Scientist: This site sets a greasy helical face among charged side chains and exposed loop backbone, so a binder must cover hydrophobic surface without stranding polar groups. The target is an aminoglycoside phosphotransferase from an unclassified Richelia, possibly just one domain of it.

The target sequence is: MPKIEVYERIAKTVLNQYALVDEKIQFLGHSENVTFFVETATEKFLLRIHQPISVSTDKQWQRPDIIESELLWLTALHRHTDIVVQEPVQNQQGKWITQIIENDTLNILYCSLLHWIDGNISETRANIATSLPTRLTNGSIAST

The starting minibinder, 75 residues long, is: MAKKKKKIKMSKSLKAKSREYQQSADGDGLFIRFLIKHFGVDPYPSSDEAYEKALEKIAKKSEKEEKASKKKGKK

Computed backbone of the complex, before any changes:
Amino acid sequence: MPKIEVYERIAKTVLNQYALVDEKIQFLGHSENVTFFVETATEKFLLRIHQPISVSTDKQWQRPDIIESELLWLTALHRHTDIVVQEPVQNQQGKWITQIIENDTLNILYCSLLHWIDGNISETRANIATSLPTRLTNGSIAST
Amino acid sequence: MAKKKKKIKMSKSLKAKSREYQQSADGDGLFIRFLIKHFGVDPYPSSDEAYEKALEKIAKKSEKEEKASKKKGKK
Repeated sequence: MPKIEVYERIAKTVLNQYALVDEKIQFLGHSENVTFFVETATEKFLLRIHQPISVSTDKQWQRPDIIESELLWLTALHRHTDIVVQEPVQNQQGKWITQIIENDTLNILYCSLLHWIDGNISETRANIATSLPTRLTNGSIAST
Repeated sequence: MAKKKKKIKMSKSLKAKSREYQQSADGDGLFIRFLIKHFGVDPYPSSDEAYEKALEKIAKKSEKEEKASKKKGKK
């Protein structure tokens, strides 16, 4: 398994394809996707790197047409329904999916960015996935 | 002509399901997989109208399922 630092480097490279300023990332988890919480001064996002943890699971997980289908459905839900969903974000090239080539392996990775939803007034829920005490609980947050 | 809600009203159960996925690390993308599989809709509609029609069908089916669930004495 690649270490979190490898995925953090990939995430930073991917985020350069978006019009974000001074973004900070926090690793959330790796199950169906490698996921990061992304925060700027004004906005919050979910970054997904479409690489499942198990190579023996759904072999379709890397297909860009399947990923795009999910993003278009989210867009349609936002547009046509009263469900509050995480809206997809287009990159600077106007694409829903961002392709990156991992230099060491030359593997193609597909990534997507979604808006984060503060469903609750408290932002503590958005930070729970850090697996560390929440910033609000400790009063000051330091990496451990 | 009165402008009806352009937004399709979704059932409480669908809204709760979407929120559940939003709280997971994988986010709302997995909610879409649920919708496609559970309601058997075309995963890649060819137009905005096709998406809207599929969502209207989902809304109706989900409302029927929610009503049937209440009748069984469970939520």

Colleague: The structures and all changes in binding come from prediction, not measurement. Each step makes substitutions in the parent sequence, meaning the best binder so far.

Scientist: What do K15L and V41F do? Binder Lys15 forms a salt bridge with target Asp82 and touches Ile83, while binder Val41 rests on target Trp73.

Colleague: Predicted affinity falls, so neither is kept. Phe41 still meets target Trp73, but Leu15 retains only the Ile83 contact. The lost salt bridge is a plausible cause.

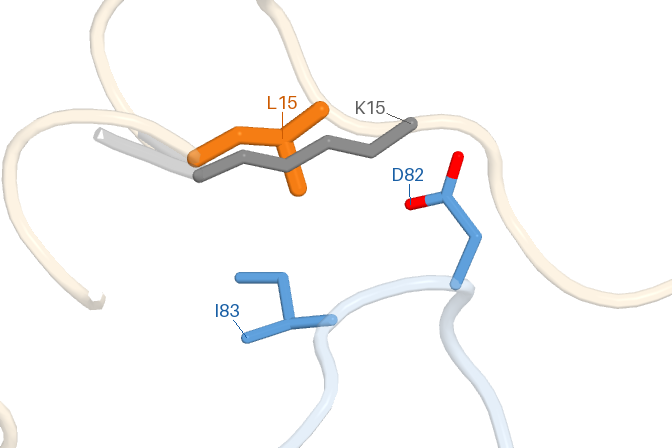
K15L is shown with the old side chain gray, the new one orange, and target Asp82 and Ile83 blue. The close-ups each come from a single predicted structure, whose polar contacts are dashed; the text goes by what most predictions agree on, which may be fewer bonds.

Scientist: What about S18A and R33Q? Ser18 grazes the target's Ile83 loop, and Arg33 pairs with target Glu32 and Glu70.

Colleague: Predicted affinity is about level, and the parent sequence stays. Gln33 trades the salt bridges for contact with target Trp61, suggesting that those charge pairs are replaceable.

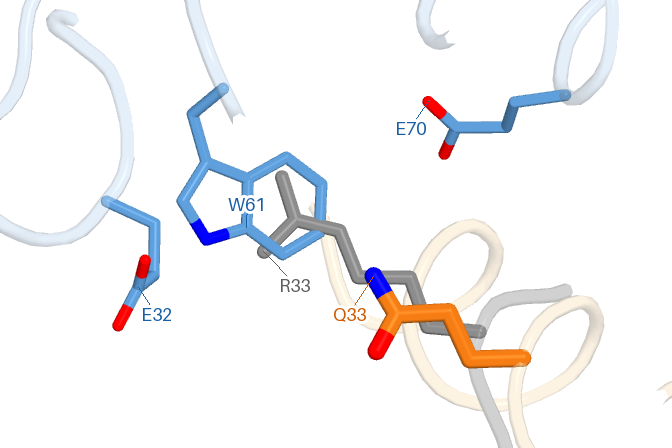
R33Q is shown with target Glu32, Trp61 and Glu70.

Scientist: And D26E with Y44Q? Asp26 hydrogen-bonds to target Ser31 and Asn33, while Tyr44 lies against target Ser69.

Colleague: Predicted affinity rises, and both enter the parent sequence. Glu26 keeps those bonds and adds one to the target's Glu32 backbone. Gln44 hydrogen-bonds to target Asp65 and touches Ile66 and Ser69. Either new polar contact could contribute.

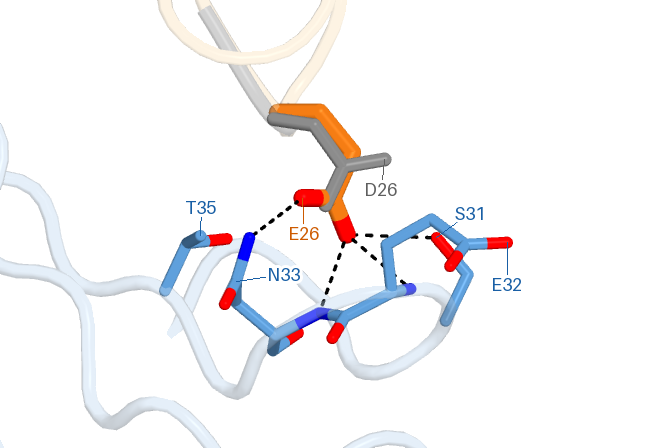
D26E is shown with target Ser31, Glu32 and Asn33.

Scientist: How do Q22I and R33Y fare? Gln22, in the binder's first helix, bonds to the target's Val84 backbone, and Arg33 holds its salt bridges.

Colleague: They are predicted to destabilize the complex and are dropped. Ile22 touches target Ile117, but its side chain cannot donate a hydrogen bond, and Tyr33 finds no steady partner. Since replacing Arg33 is tolerated earlier, suspicion leans toward Ile22.

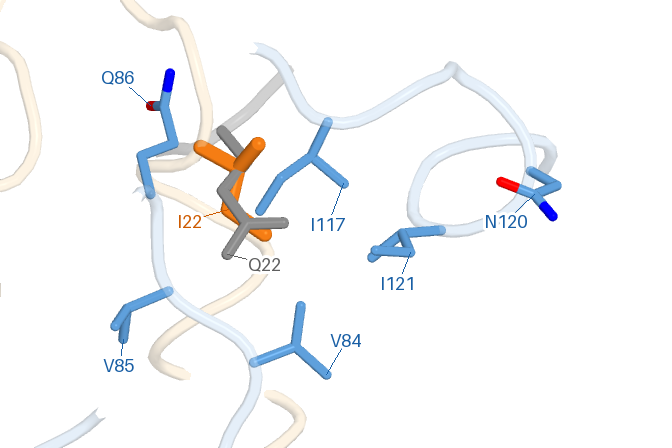
Q22I is shown with target Val84, Gln86 and Ile117.

Scientist: Suppose Q22W replaces that same glutamine, alongside P45R, at a loop proline resting on target Trp73?

Colleague: Predicted affinity falls, leaving the parent sequence in place. Trp22 keeps the backbone bond and Arg45 pairs with target Glu68, but the binder shifts. Losing the proline's packing, or making room for tryptophan, may outweigh the new salt bridge.

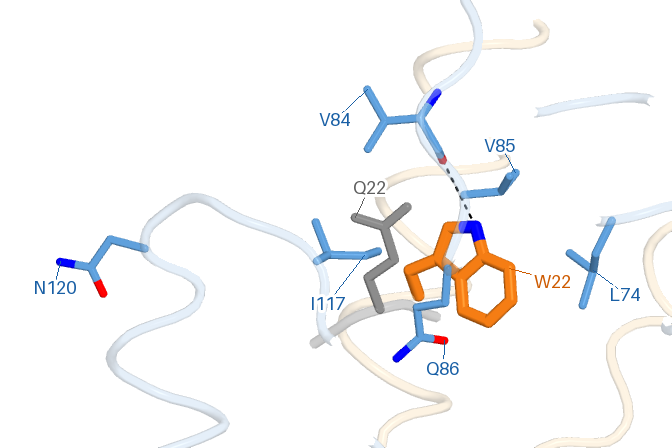
Q22W is shown with target Val84, Val85, Gln86 and Ile117.

Scientist: What of A25T and Q44D? Ala25 touches target Leu28 and bonds through its backbone to Thr35; binder Gln44 bonds to target Asp65.

Colleague: This pair is predicted to destabilize the complex and is set aside. Both hydrogen bonds disappear, and Asp44 only brushes target Ser69. An acid probably suits the neighborhood of target Asp65 less well than an amide does.

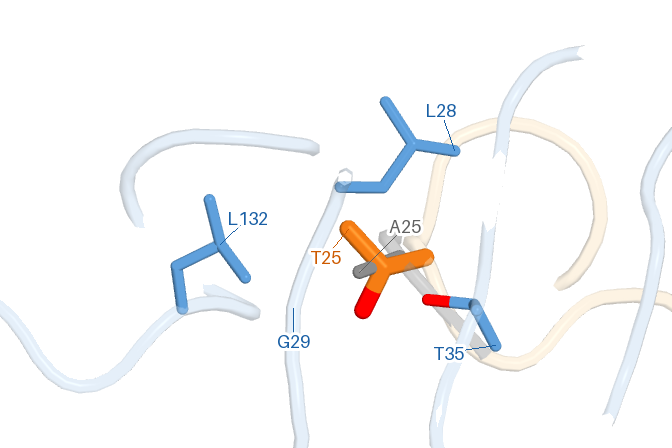
A25T is shown with target Leu28 and Thr35.

Scientist: And Q44Y with L55K? Besides that Asp65 partner, this replaces Leu55, which sits in the binder's third helix against target Trp73, Ala76, Leu77 and Thr81.

Colleague: Predicted affinity falls sharply, and neither is kept. The binder shifts, Lys55 touches only target His80, and Tyr44 loses the bond to target Asp65. The cost of burying a charge probably drives lysine off the hydrophobic patch, though both substitutions may hurt.

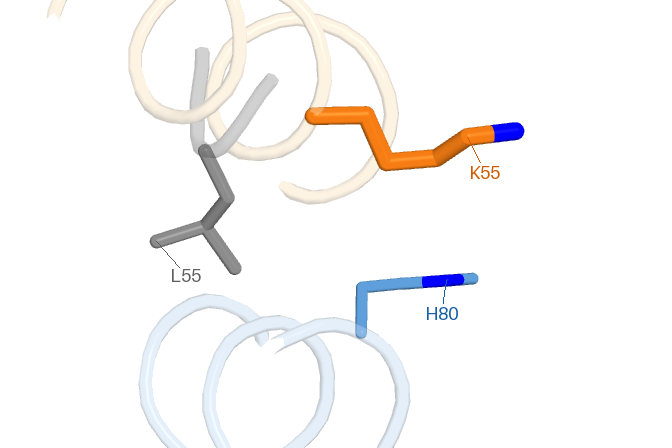
L55K is shown near target His80, with the old binder laid onto the new pose.

Scientist: What happens with G29H and D42E? Gly29 skims target Arg48, Glu70 and Leu114, and Asp42 hardly reaches target Trp73.

Colleague: There is little predicted change, so the parent sequence stands. His29 hydrogen-bonds to target Arg48, while Glu42 remains peripheral. Contacts lost elsewhere may offset the new bond.

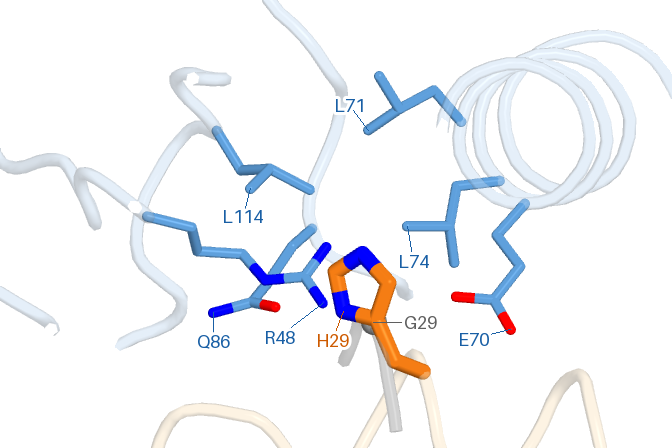
G29H is shown with target Arg48 and Glu70.

Scientist: How about A25V and I32K? Ala25 meets target Leu28 and Thr35, while Ile32, in the binder's second helix, covers target Glu70, Trp73 and Leu74.

Colleague: Predicted affinity falls, and both are discarded. The binder moves, Val25 loses alanine's contacts, and Lys32 keeps only target Glu70. Uncovering the hydrophobic face probably contributes.

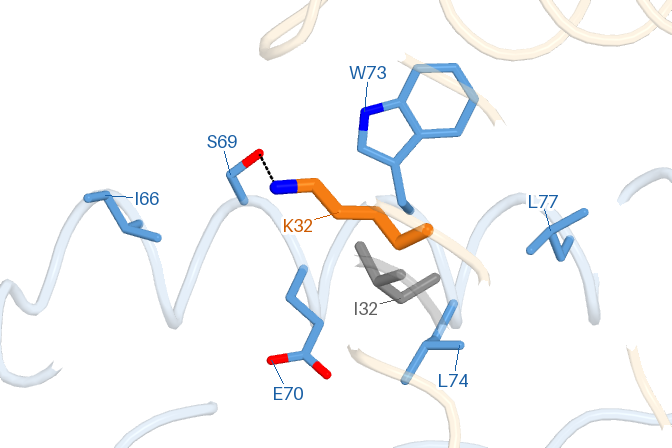
I32K is shown with target Glu70, Trp73 and Leu74.

Scientist: What about I8R and K15Y? Ile8 lies on target His80 and Thr81, with backbone bonds to His80 and Asp82; binder Lys15 also pairs with Asp82.

Colleague: The step is predicted to destabilize the complex and is not adopted. Arg8 preserves the backbone bonds but loses the packing, and Tyr15 cannot form the salt bridge. Either loss could matter.

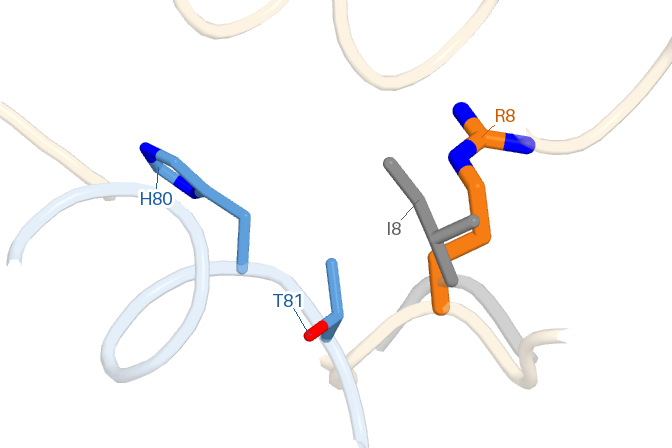
I8R is shown with target His80 and Thr81.

Scientist: And E26D with Y51R? Glu26 bonds to the target's Ser31 to Asn33 loop, and Tyr51 covers target Leu72, Trp73 and Ala76.

Colleague: Predicted affinity holds roughly steady, and the parent sequence is retained. Arg51 covers the same residues, presumably with its hydrocarbon stem. Asp26 gives up the bond to the target's Glu32 backbone, hinting that binder Gln44 matters more in the earlier gain, unless Arg51 compensates here.

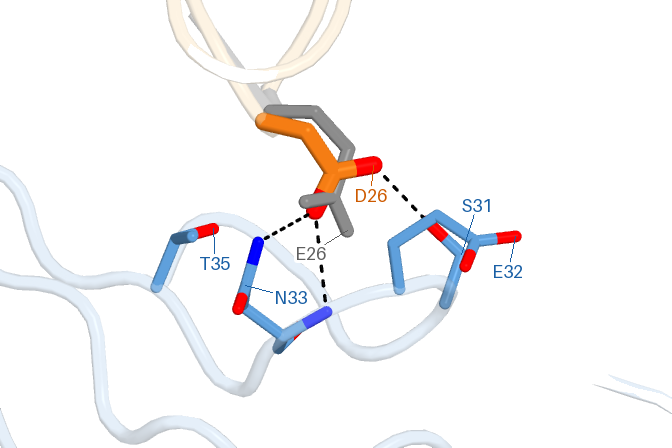
E26D is shown with target Ser31, Glu32 and Asn33.

Scientist: What do E52D and A54D do? Glu52 leans on target His80, and Ala54 on target Trp73.

Colleague: Predicted affinity falls, so both are left behind. The shorter Asp52 scarcely reaches the histidine, and Asp54 puts a carboxylate against the tryptophan, probably at a cost in lost hydration.

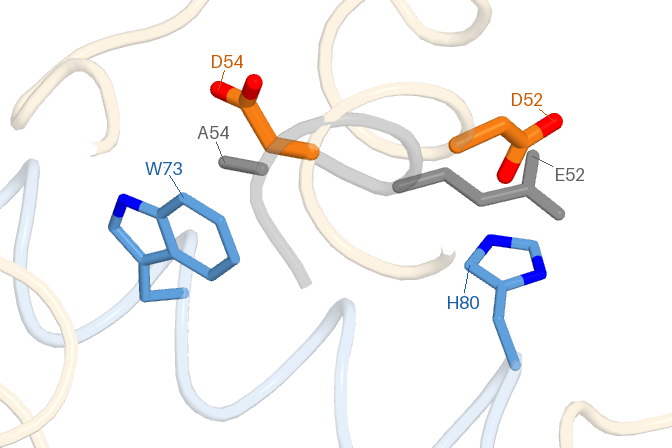
A54D and E52D are shown with target Trp73 and His80.

Scientist: How do D28A and Y51L fare? Asp28 touches target Val85 and hydrogen-bonds to Gln86; binder Tyr51 covers target Leu72, Trp73 and Ala76.

Colleague: Together they are predicted to stabilize the complex, and both join the parent sequence. Ala28 gives up those bonds and settles against target Leu74, while Leu51 keeps tyrosine's partners. Binder Ser18 gains a bond to the target's Val84 backbone. Removing a partly buried charge may help, as may leucine's fit, but their shares cannot be separated.

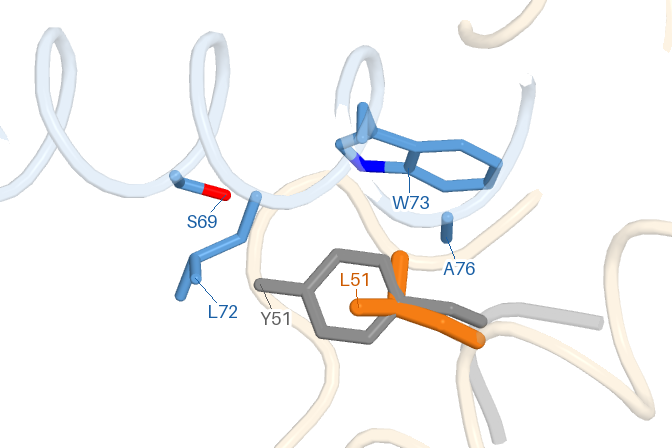
Y51L is shown with target Leu72, Trp73 and Ala76.

Scientist: What of L51M and L55W? Both leucines touch target Trp73 and Ala76.

Colleague: Predicted affinity falls steeply, so the leucines stay. The replacements keep the same partners, so their contacts alone do not explain it. Tryptophan's bulk may strain the fit, since binder Leu35 and Ile36 lose packing and Gln44 loses its bond to target Asp65.

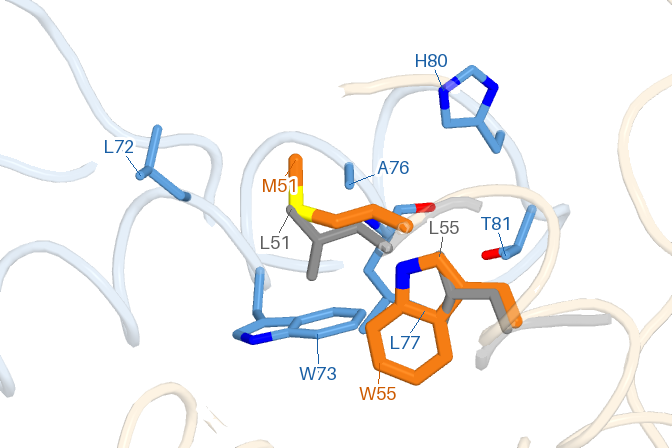
L55W and L51M are shown with target Leu72, Trp73, Ala76 and Leu77.

Scientist: And R33W with E52Y? Arg33 now pairs with target Glu32 and touches Trp61; binder Glu52 meets target His80.

Colleague: Predicted affinity is essentially unchanged, and neither is carried forward. Trp33 lies against target Trp61 and Ile66, perhaps compensating for the lost salt bridge, and Tyr52 maintains the histidine contact.

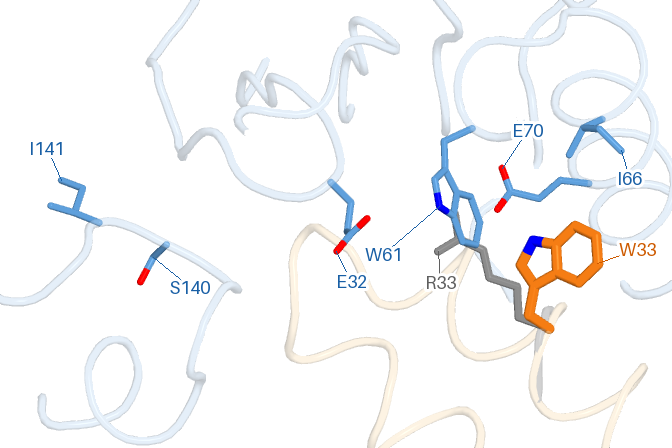
R33W is shown with target Glu32, Trp61 and Ile66.

Scientist: What about K7N and Q22K? Lys7 bonds to the target backbone at His78, and Gln22 to the target backbone at Val84 and Gln86.

Colleague: The complex is predicted to be about as stable as before, so the parent sequence remains. Asn7 makes a backbone bond to target His80, and Lys22 still bonds to target Val84 and touches Ile117. These alternative polar contacts appear sufficient.

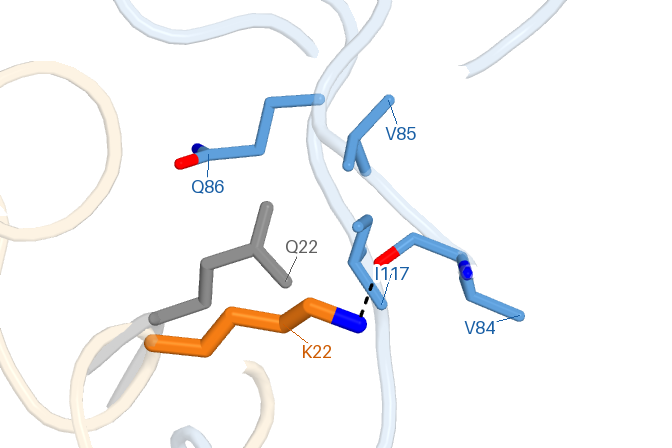
Q22K is shown with target Val84, Gln86 and Ile117.

Scientist: Which design comes out best overall?

Colleague: The one carrying D26E, D28A, Y44Q and Y51L. Its predicted affinity is far above the starting design's, and its interface is modelled with confidence.

Its sequence is: MAKKKKKIKMSKSLKAKSREYQQSAEGAGLFIRFLIKHFGVDPQPSSDEALEKALEKIAKKSEKEEKASKKKGKK

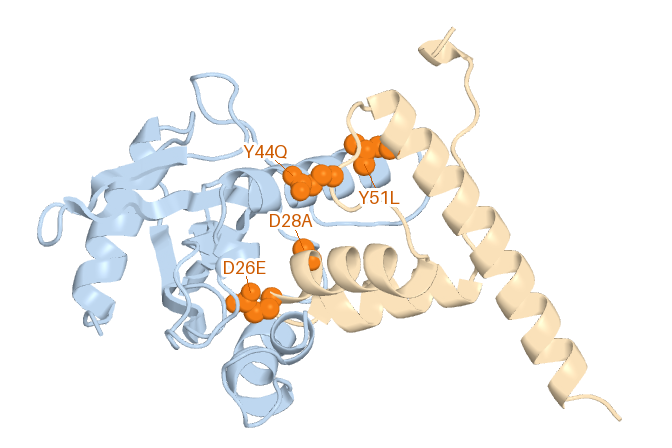
The final complex is shown with the target pale blue, the binder pale orange, and side chains that differ from the start as orange spheres.

Scientist: So what does this target want from a binder?

Colleague: Because the substitutions come in pairs, single-position preferences are inferences. The predictions favor nonpolar cover over the target helix from Leu72 to Leu77, supplied by binder Ala28, Phe31, Ile32, Leu35, Ile36, Pro45, Leu51, Ala54 and Leu55.

Around that core, they favor matched polar groups on the binder: lysine at 15 for target Asp82, a slender hydrogen-bond donor at 22 for the target's Val84 backbone, an acid at 26 for target Ser31 and Asn33, and glutamine at 44 for target Asp65. Binder position 33 appears more permissive.

They disfavor charge at binder positions 32, 54 and 55, extra bulk at 55, and branched side chains at 25. New polar contacts are best sought only where they leave the packing around target Trp73 intact.